# Fitting a helical minibinder to FlhD

The site on FlhD, a flagellar transcriptional regulator from Burkholderia mallei, poses a problem of mixed chemistry. Its helices place small alanines and bulky hydrophobic side chains beside histidine and arginine. A binder has to cover an uneven, greasy surface while leaving polar groups with partners or access to water.

Target sequence: MSATSEMLAEINEVNLSYLLLAQRLLREDKAMGMFRMGISEELADVLVNLTLAQTVKLAASNQMLCRFRFDDHALLSSLADKGRSSAVSHAHSAILMAGQPVESLR

Starting 90-residue minibinder: SEEKKILKKLKKKVKKAKDSGDLEDAMKEYNQFLLDNVEDEKSYKEFIKDYKELVKDLIKDQEKSGDDDEELLVTALKYKAQAEDILALL

Predicted structure:
């Protein structure tokens, strides 16, 4: 298997794991699943109702389905700061992460 | 201190929240206070524990009253989970 084909297979595996985890979290506790995944209720409803066949087909995308949620340079710099308490920096990051807009269908 | 007065007002605002919008506003202000003012681990831990207890009390009150304000309960559970995550980091 070529390096390119191997990387695309890895993307597909991550996508499948992501979708299955999202479904499991949302079925266990919808509100908590939405919090953990950072997704709107509308998107959560779509994901939880995907059949296994639909999930596998969607996961077979050659692009990552999930987004990088850290979109603020200050937040990433806070995590990387070696010169201060990492516990406080991680607490700040958790607060800033929770304030990010949720991922929605639109 | 001025910070303690602000924190006392924020705690009262959380306690008085009547709906999910009130609670969301109060918790965002509390979180902003933490971001702006708290730089030591001990204070952070203390203030997050206080915040967790406030939302736990609100959850208990909702469950005990049988009041079905689902949006308020969901919001309180979200902030309880956030508090637990932060305490695990500290």

All structures and binding effects described here are inferred by computation, not observed in experiments. Each step modifies the incumbent, the best design so far, and is judged against it.

## The target's H92 and F35 surfaces

Step 1 is Y44F. The tyrosine, on binder helix 3, lies against target V88, A91, H92 and I95 and hydrogen-bonds to H92. Predicted binding is essentially unchanged, and the tyrosine stays. Phenylalanine covers the same residues without the hydrogen bond, which suggests that the hydroxyl adds little.

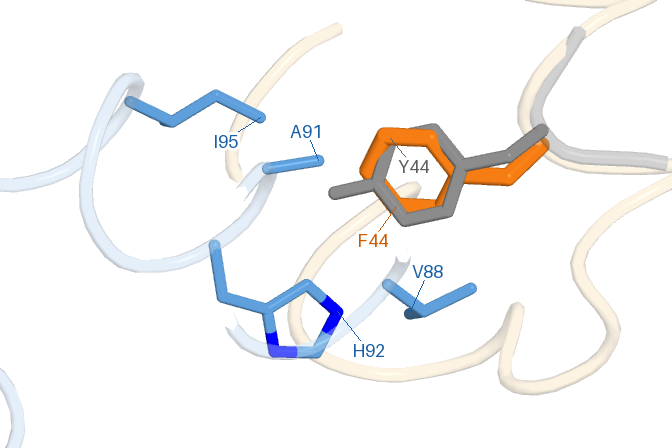
Y44F beside target V88, A91, H92 and I95, with the old side chain gray, the new one orange and target residues blue. Only one of the repeated predictions is pictured each time, with dashes for its possible hydrogen bonds; the discussion ignores those that don't recur across predictions.

Step 2, D85V, replaces an aspartate on binder helix 4 that forms a salt bridge with target R36. The modelled interaction gets slightly weaker, so the substitution is dropped. The variant cannot be placed reliably, and loss of the charge pair is only a plausible explanation.

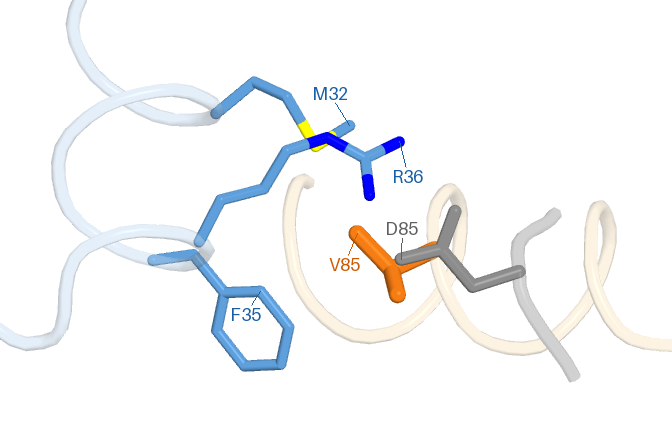
D85V with target M32, F35 and R36.

Step 3 combines E39D+A81N+Q82L. Binder E39, in a loop, grazes target V88; on helix 4, A81 touches target M32 and F35, and Q82 touches target A98. This is a far better predicted binder and becomes the incumbent.

L82 now spans target F35, A94, I95 and A98, while N81 keeps alanine's partners and D39 stays peripheral. Elsewhere, binder E41 gains a hydrogen bond to target S85, binder L77 meets target A31, and binder K78 leaves target F35. Leucine filling a hydrophobic hollow is an attractive explanation, but this step cannot apportion the credit.

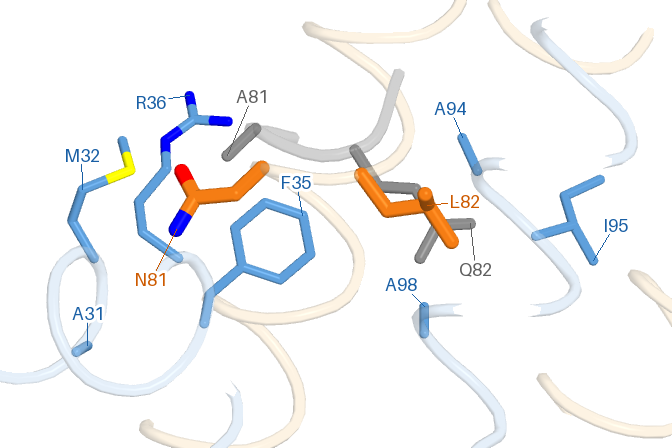
Q82L and A81N with target A31, M32, F35, R36, A94, I95 and A98.

Step 4 is N31I+Y44L+N81A. N31, on binder helix 2, touches target I95, Y44 covers the patch around target H92, and N81 meets target M32 and F35. The combination is predicted to diminish binding greatly and is discarded. I31 and A81 keep their predecessors' partners, but L44 reaches only target V88, and binder L34 and L35 lose target I95. Removing the aromatic ring may uncover this patch, although the other substitutions could contribute.

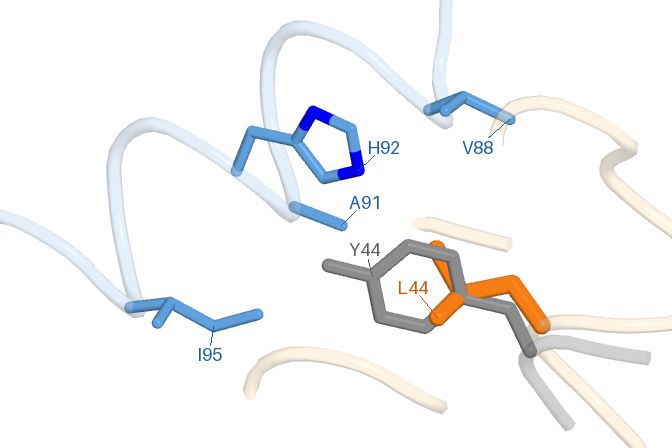
Y44L with target V88, A91, H92 and I95.

## Around target I95

Step 5, L82W, changes the leucine seated among target F35, A94, I95 and A98. The modelled interaction gets much weaker, and leucine is retained. No dependable arrangement emerges for the variant; tryptophan's double ring may simply be too large for the space.

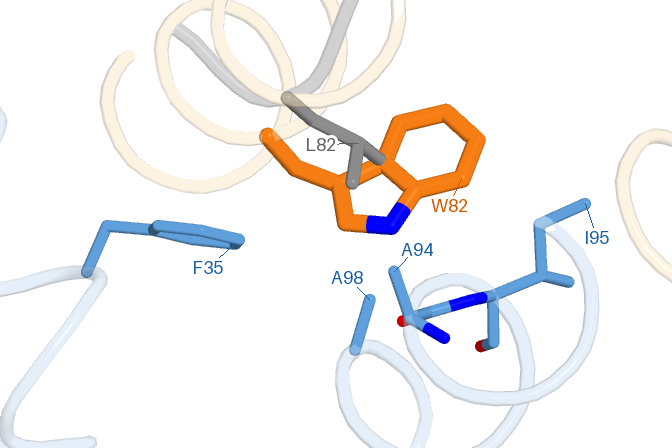
L82W with target F35, A94, I95 and A98.

Step 6 makes L35M on binder helix 2, where leucine rests against target H92, I95 and L96. It is predicted to boost binding slightly and is carried forward. Methionine touches the same residues, while binder K28 gains a hydrogen bond to the backbone of target G99 and other contacts come and go. A flexible side chain may let the helix settle differently, but the effect is small.

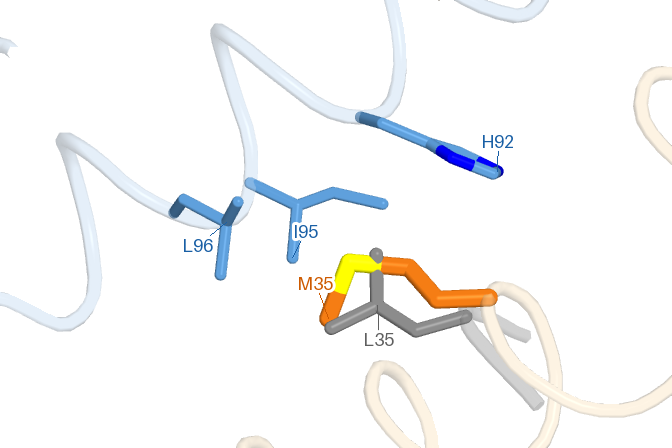
L35M with target H92, I95 and L96.

Step 7, L82I, puts an isomer in place of the leucine lying between target F35 and I95. The result is a far poorer predicted binder, and the incumbent stands. Its placement is too uncertain to assign contacts. Isoleucine branches closer to the backbone than leucine, so this result and the tryptophan together suggest that the position needs a particular shape as well as hydrophobicity.

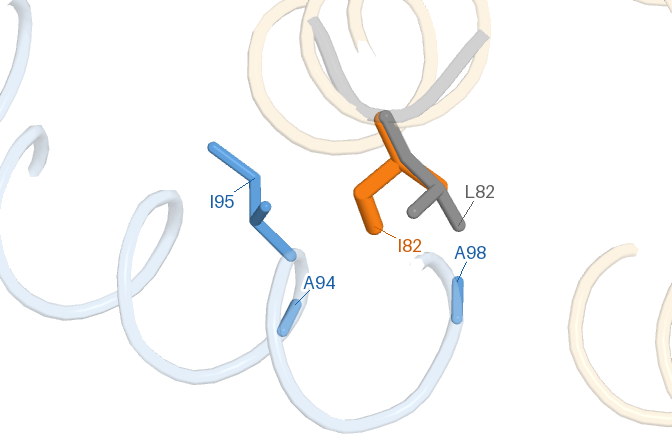
L82I with target A94, I95 and A98, the old binder overlaid on the new pose.

## From target H90 to L96

Step 8 is L89G, near the end of binder helix 4, where leucine leans on target H90. The modelled interaction gets stronger, making this the incumbent. Glycine only brushes target A87, but binder E41 and Y44 regain contact with target A87 and A91, respectively. Removing bulk may let neighboring parts of the binder sit closer. A side chain that touches the target is not necessarily helping.

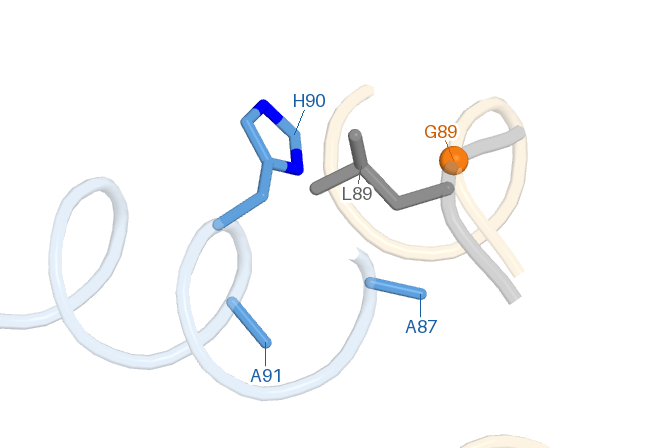
L89G with target A87, H90 and A91.

Step 9, M35L, reverts the methionine that touches target H92, I95 and L96. Predicted binding holds about level, so methionine remains. Leucine keeps those partners; the link from binder K28 to target G99 disappears, while binder V38 gains a backbone hydrogen bond to target H92. These trades may offset each other, and methionine's earlier advantage looks marginal or dependent on context.

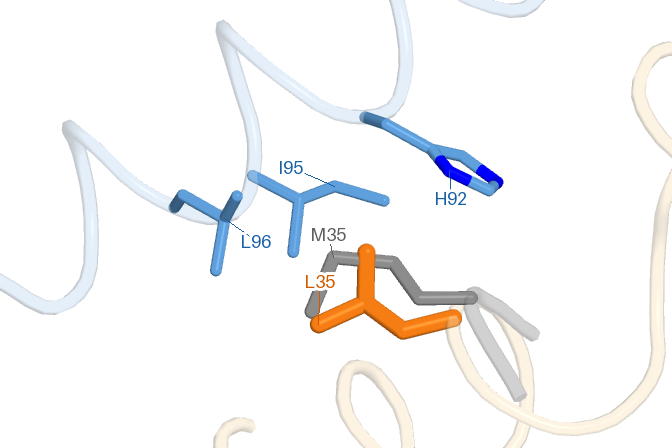
M35L with target H92, I95 and L96.

## The target's aromatic and polar side chains

Step 10 combines N31L+K78R+N81A. Binder N31 touches target I95, K78 hydrogen-bonds to the backbone of target A98, and N81 meets target M32 and F35. This variant is a much poorer predicted binder and is set aside.

R78 trades the hydrogen bond for contact with target F35, and binder K28 loses target G99, while L31 and A81 keep the same neighbors. As in step 4, both asparagines have become nonpolar. One or both may matter, but neither is tested alone.

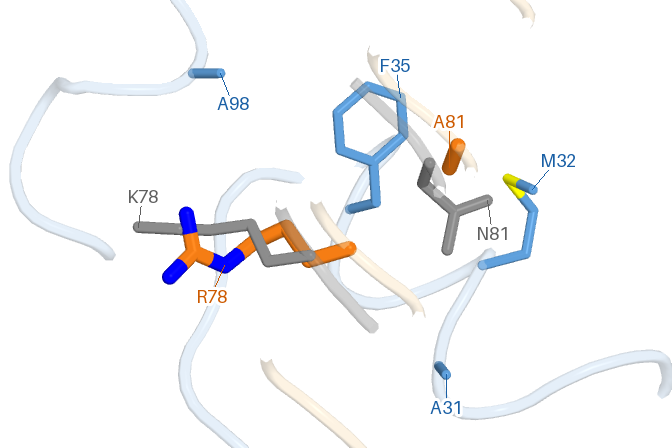
N81A and K78R with target A31, M32, F35 and A98.

Step 11 is D85Q. In the incumbent, this aspartate touches target F35, pairs with target R36 and hydrogen-bonds to target H90. The modelled interaction is about as strong as before, and aspartate stays. Glutamine still touches F35 and hydrogen-bonds to R36. Given valine's slight cost earlier, a polar partner for the arginine seems useful, but it apparently need not be charged.

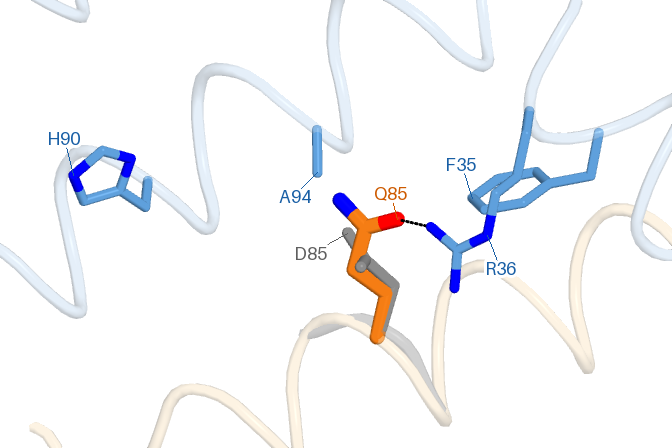
D85Q with target F35, R36, H90 and A94.

Step 12, Y44Q, replaces the tyrosine now covering target V88, A91 and H92 and hydrogen-bonding to that histidine. It is predicted to diminish binding sharply and is not kept. Glutamine only skims the patch, and binder K28 loses target G99. Since phenylalanine is tolerated here, the broad aromatic ring probably matters more than hydrogen bonding.

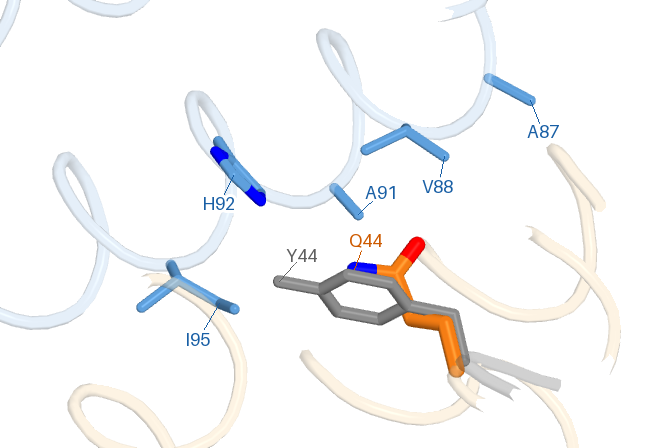
Y44Q with target A87, V88, A91, H92 and I95.

Step 13 is K78R+D85V+G89I. Binder K78 bonds to the backbone of target A98, D85 engages target F35, R36 and H90, and G89 grazes target A87. The modelled interaction gets far weaker, leaving the incumbent in place.

R78 keeps the backbone bond this time, V85 lies against target M32 and F35 without polar links, and I89 contacts target A87 and H90. Lost polar pairing and renewed bulk at binder position 89 would both fit earlier results, though their shares cannot be separated from the arginine's.

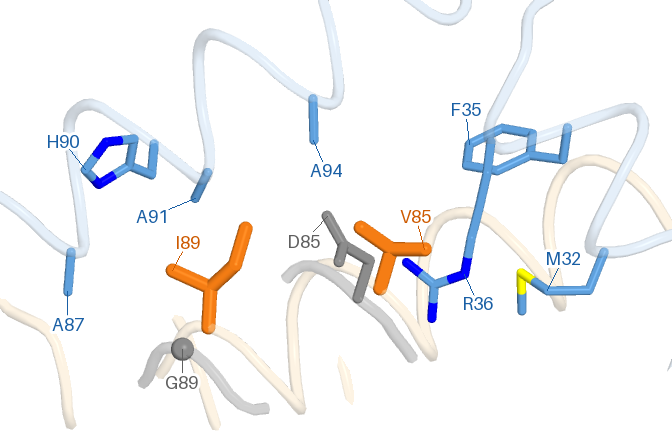
D85V and G89I with target M32, F35, R36, A87, H90, A91 and A94.

## The rim of the interface

Step 14, V38T, alters a binder loop residue that scarcely reaches target H92. The variant is a poorer predicted binder, so valine stays. Threonine makes the same glancing approach, and the contacts do not explain the difference.

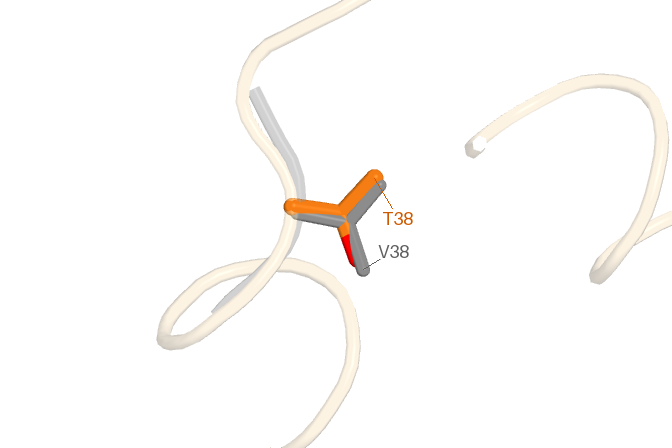
V38T, with no target residue near enough to be drawn.

Step 15 makes L77I on binder helix 4, where leucine rests on target A31. The substitution is predicted to diminish binding and is dropped. Isoleucine hardly reaches that alanine, although binder N81 gains a hydrogen bond to its backbone. Branching near the main chain probably costs useful reach.

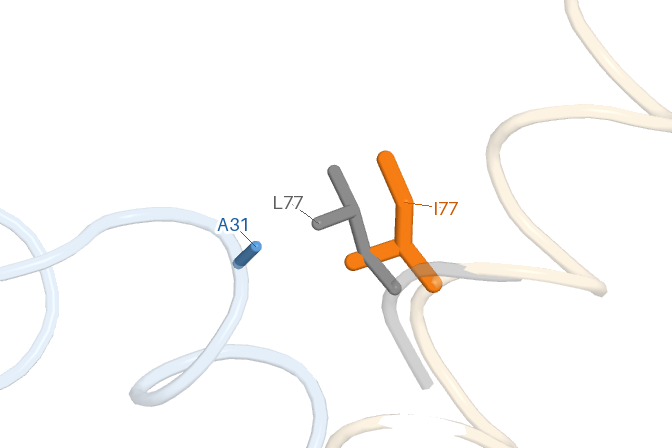
L77I with target A31.

Step 16 combines K28Y+D40Y+E70N. Binder K28 bonds to the backbone of target G99, loop residue D40 brushes target V88, and E70 sits near the like-charged target E41. The modelled interaction gets much weaker, and none of these is kept.

Y28 and N70 make no lasting contact, Y40 remains peripheral, and binder Y44 and K78 lose their hydrogen bonds to the target. Any relief of charge repulsion seems to be outweighed, but no single substitution can be blamed.

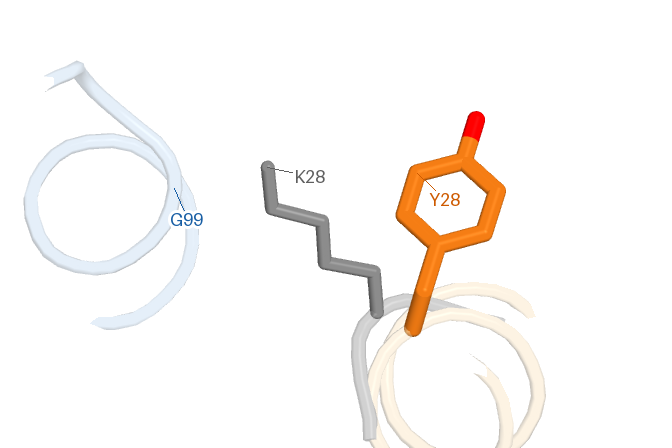
K28Y with target G99.

## The whole interface

The best design carries L35M+E39D+A81N+Q82L+L89G. It is a far better predicted binder than the starting design, and its interface is modelled with moderate confidence.

Final sequence: SEEKKILKKLKKKVKKAKDSGDLEDAMKEYNQFLMDNVDDEKSYKEFIKDYKELVKDLIKDQEKSGDDDEELLVTALKYKNLAEDILAGL

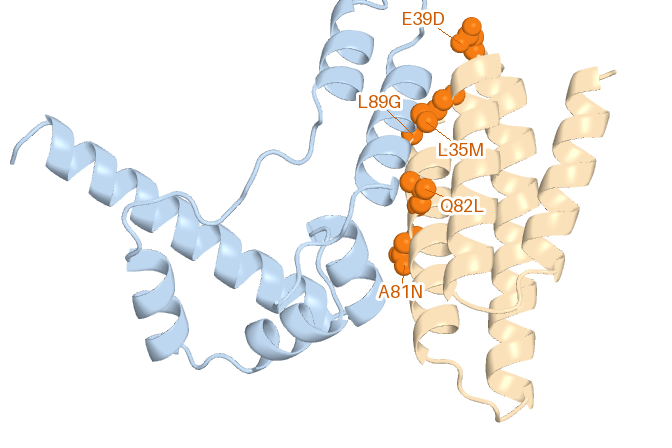
The final complex, with the target pale blue, the binder pale orange and side chains that differ from the start as orange spheres.

The predictions favor a closely fitted hydrophobic center: leucine at binder position 82 among target F35, A94, I95 and A98, an aromatic ring at binder 44 over target V88, A91 and H92, and leucine at binder 77 against target A31. Either methionine or leucine suits binder 35.

Around that center, they favor aspartate or glutamine at binder 85 facing target R36, glycine at binder 89, and valine over threonine at binder 38. Less direct evidence, from combined substitutions, supports keeping binder N31 and N81, along with K28 and K78, which bond to the target backbone. The binder changes to avoid are tryptophan or isoleucine at 82, isoleucine at 77, loss of the ring at 44, a bulky residue at 89 and, more mildly, valine at 85.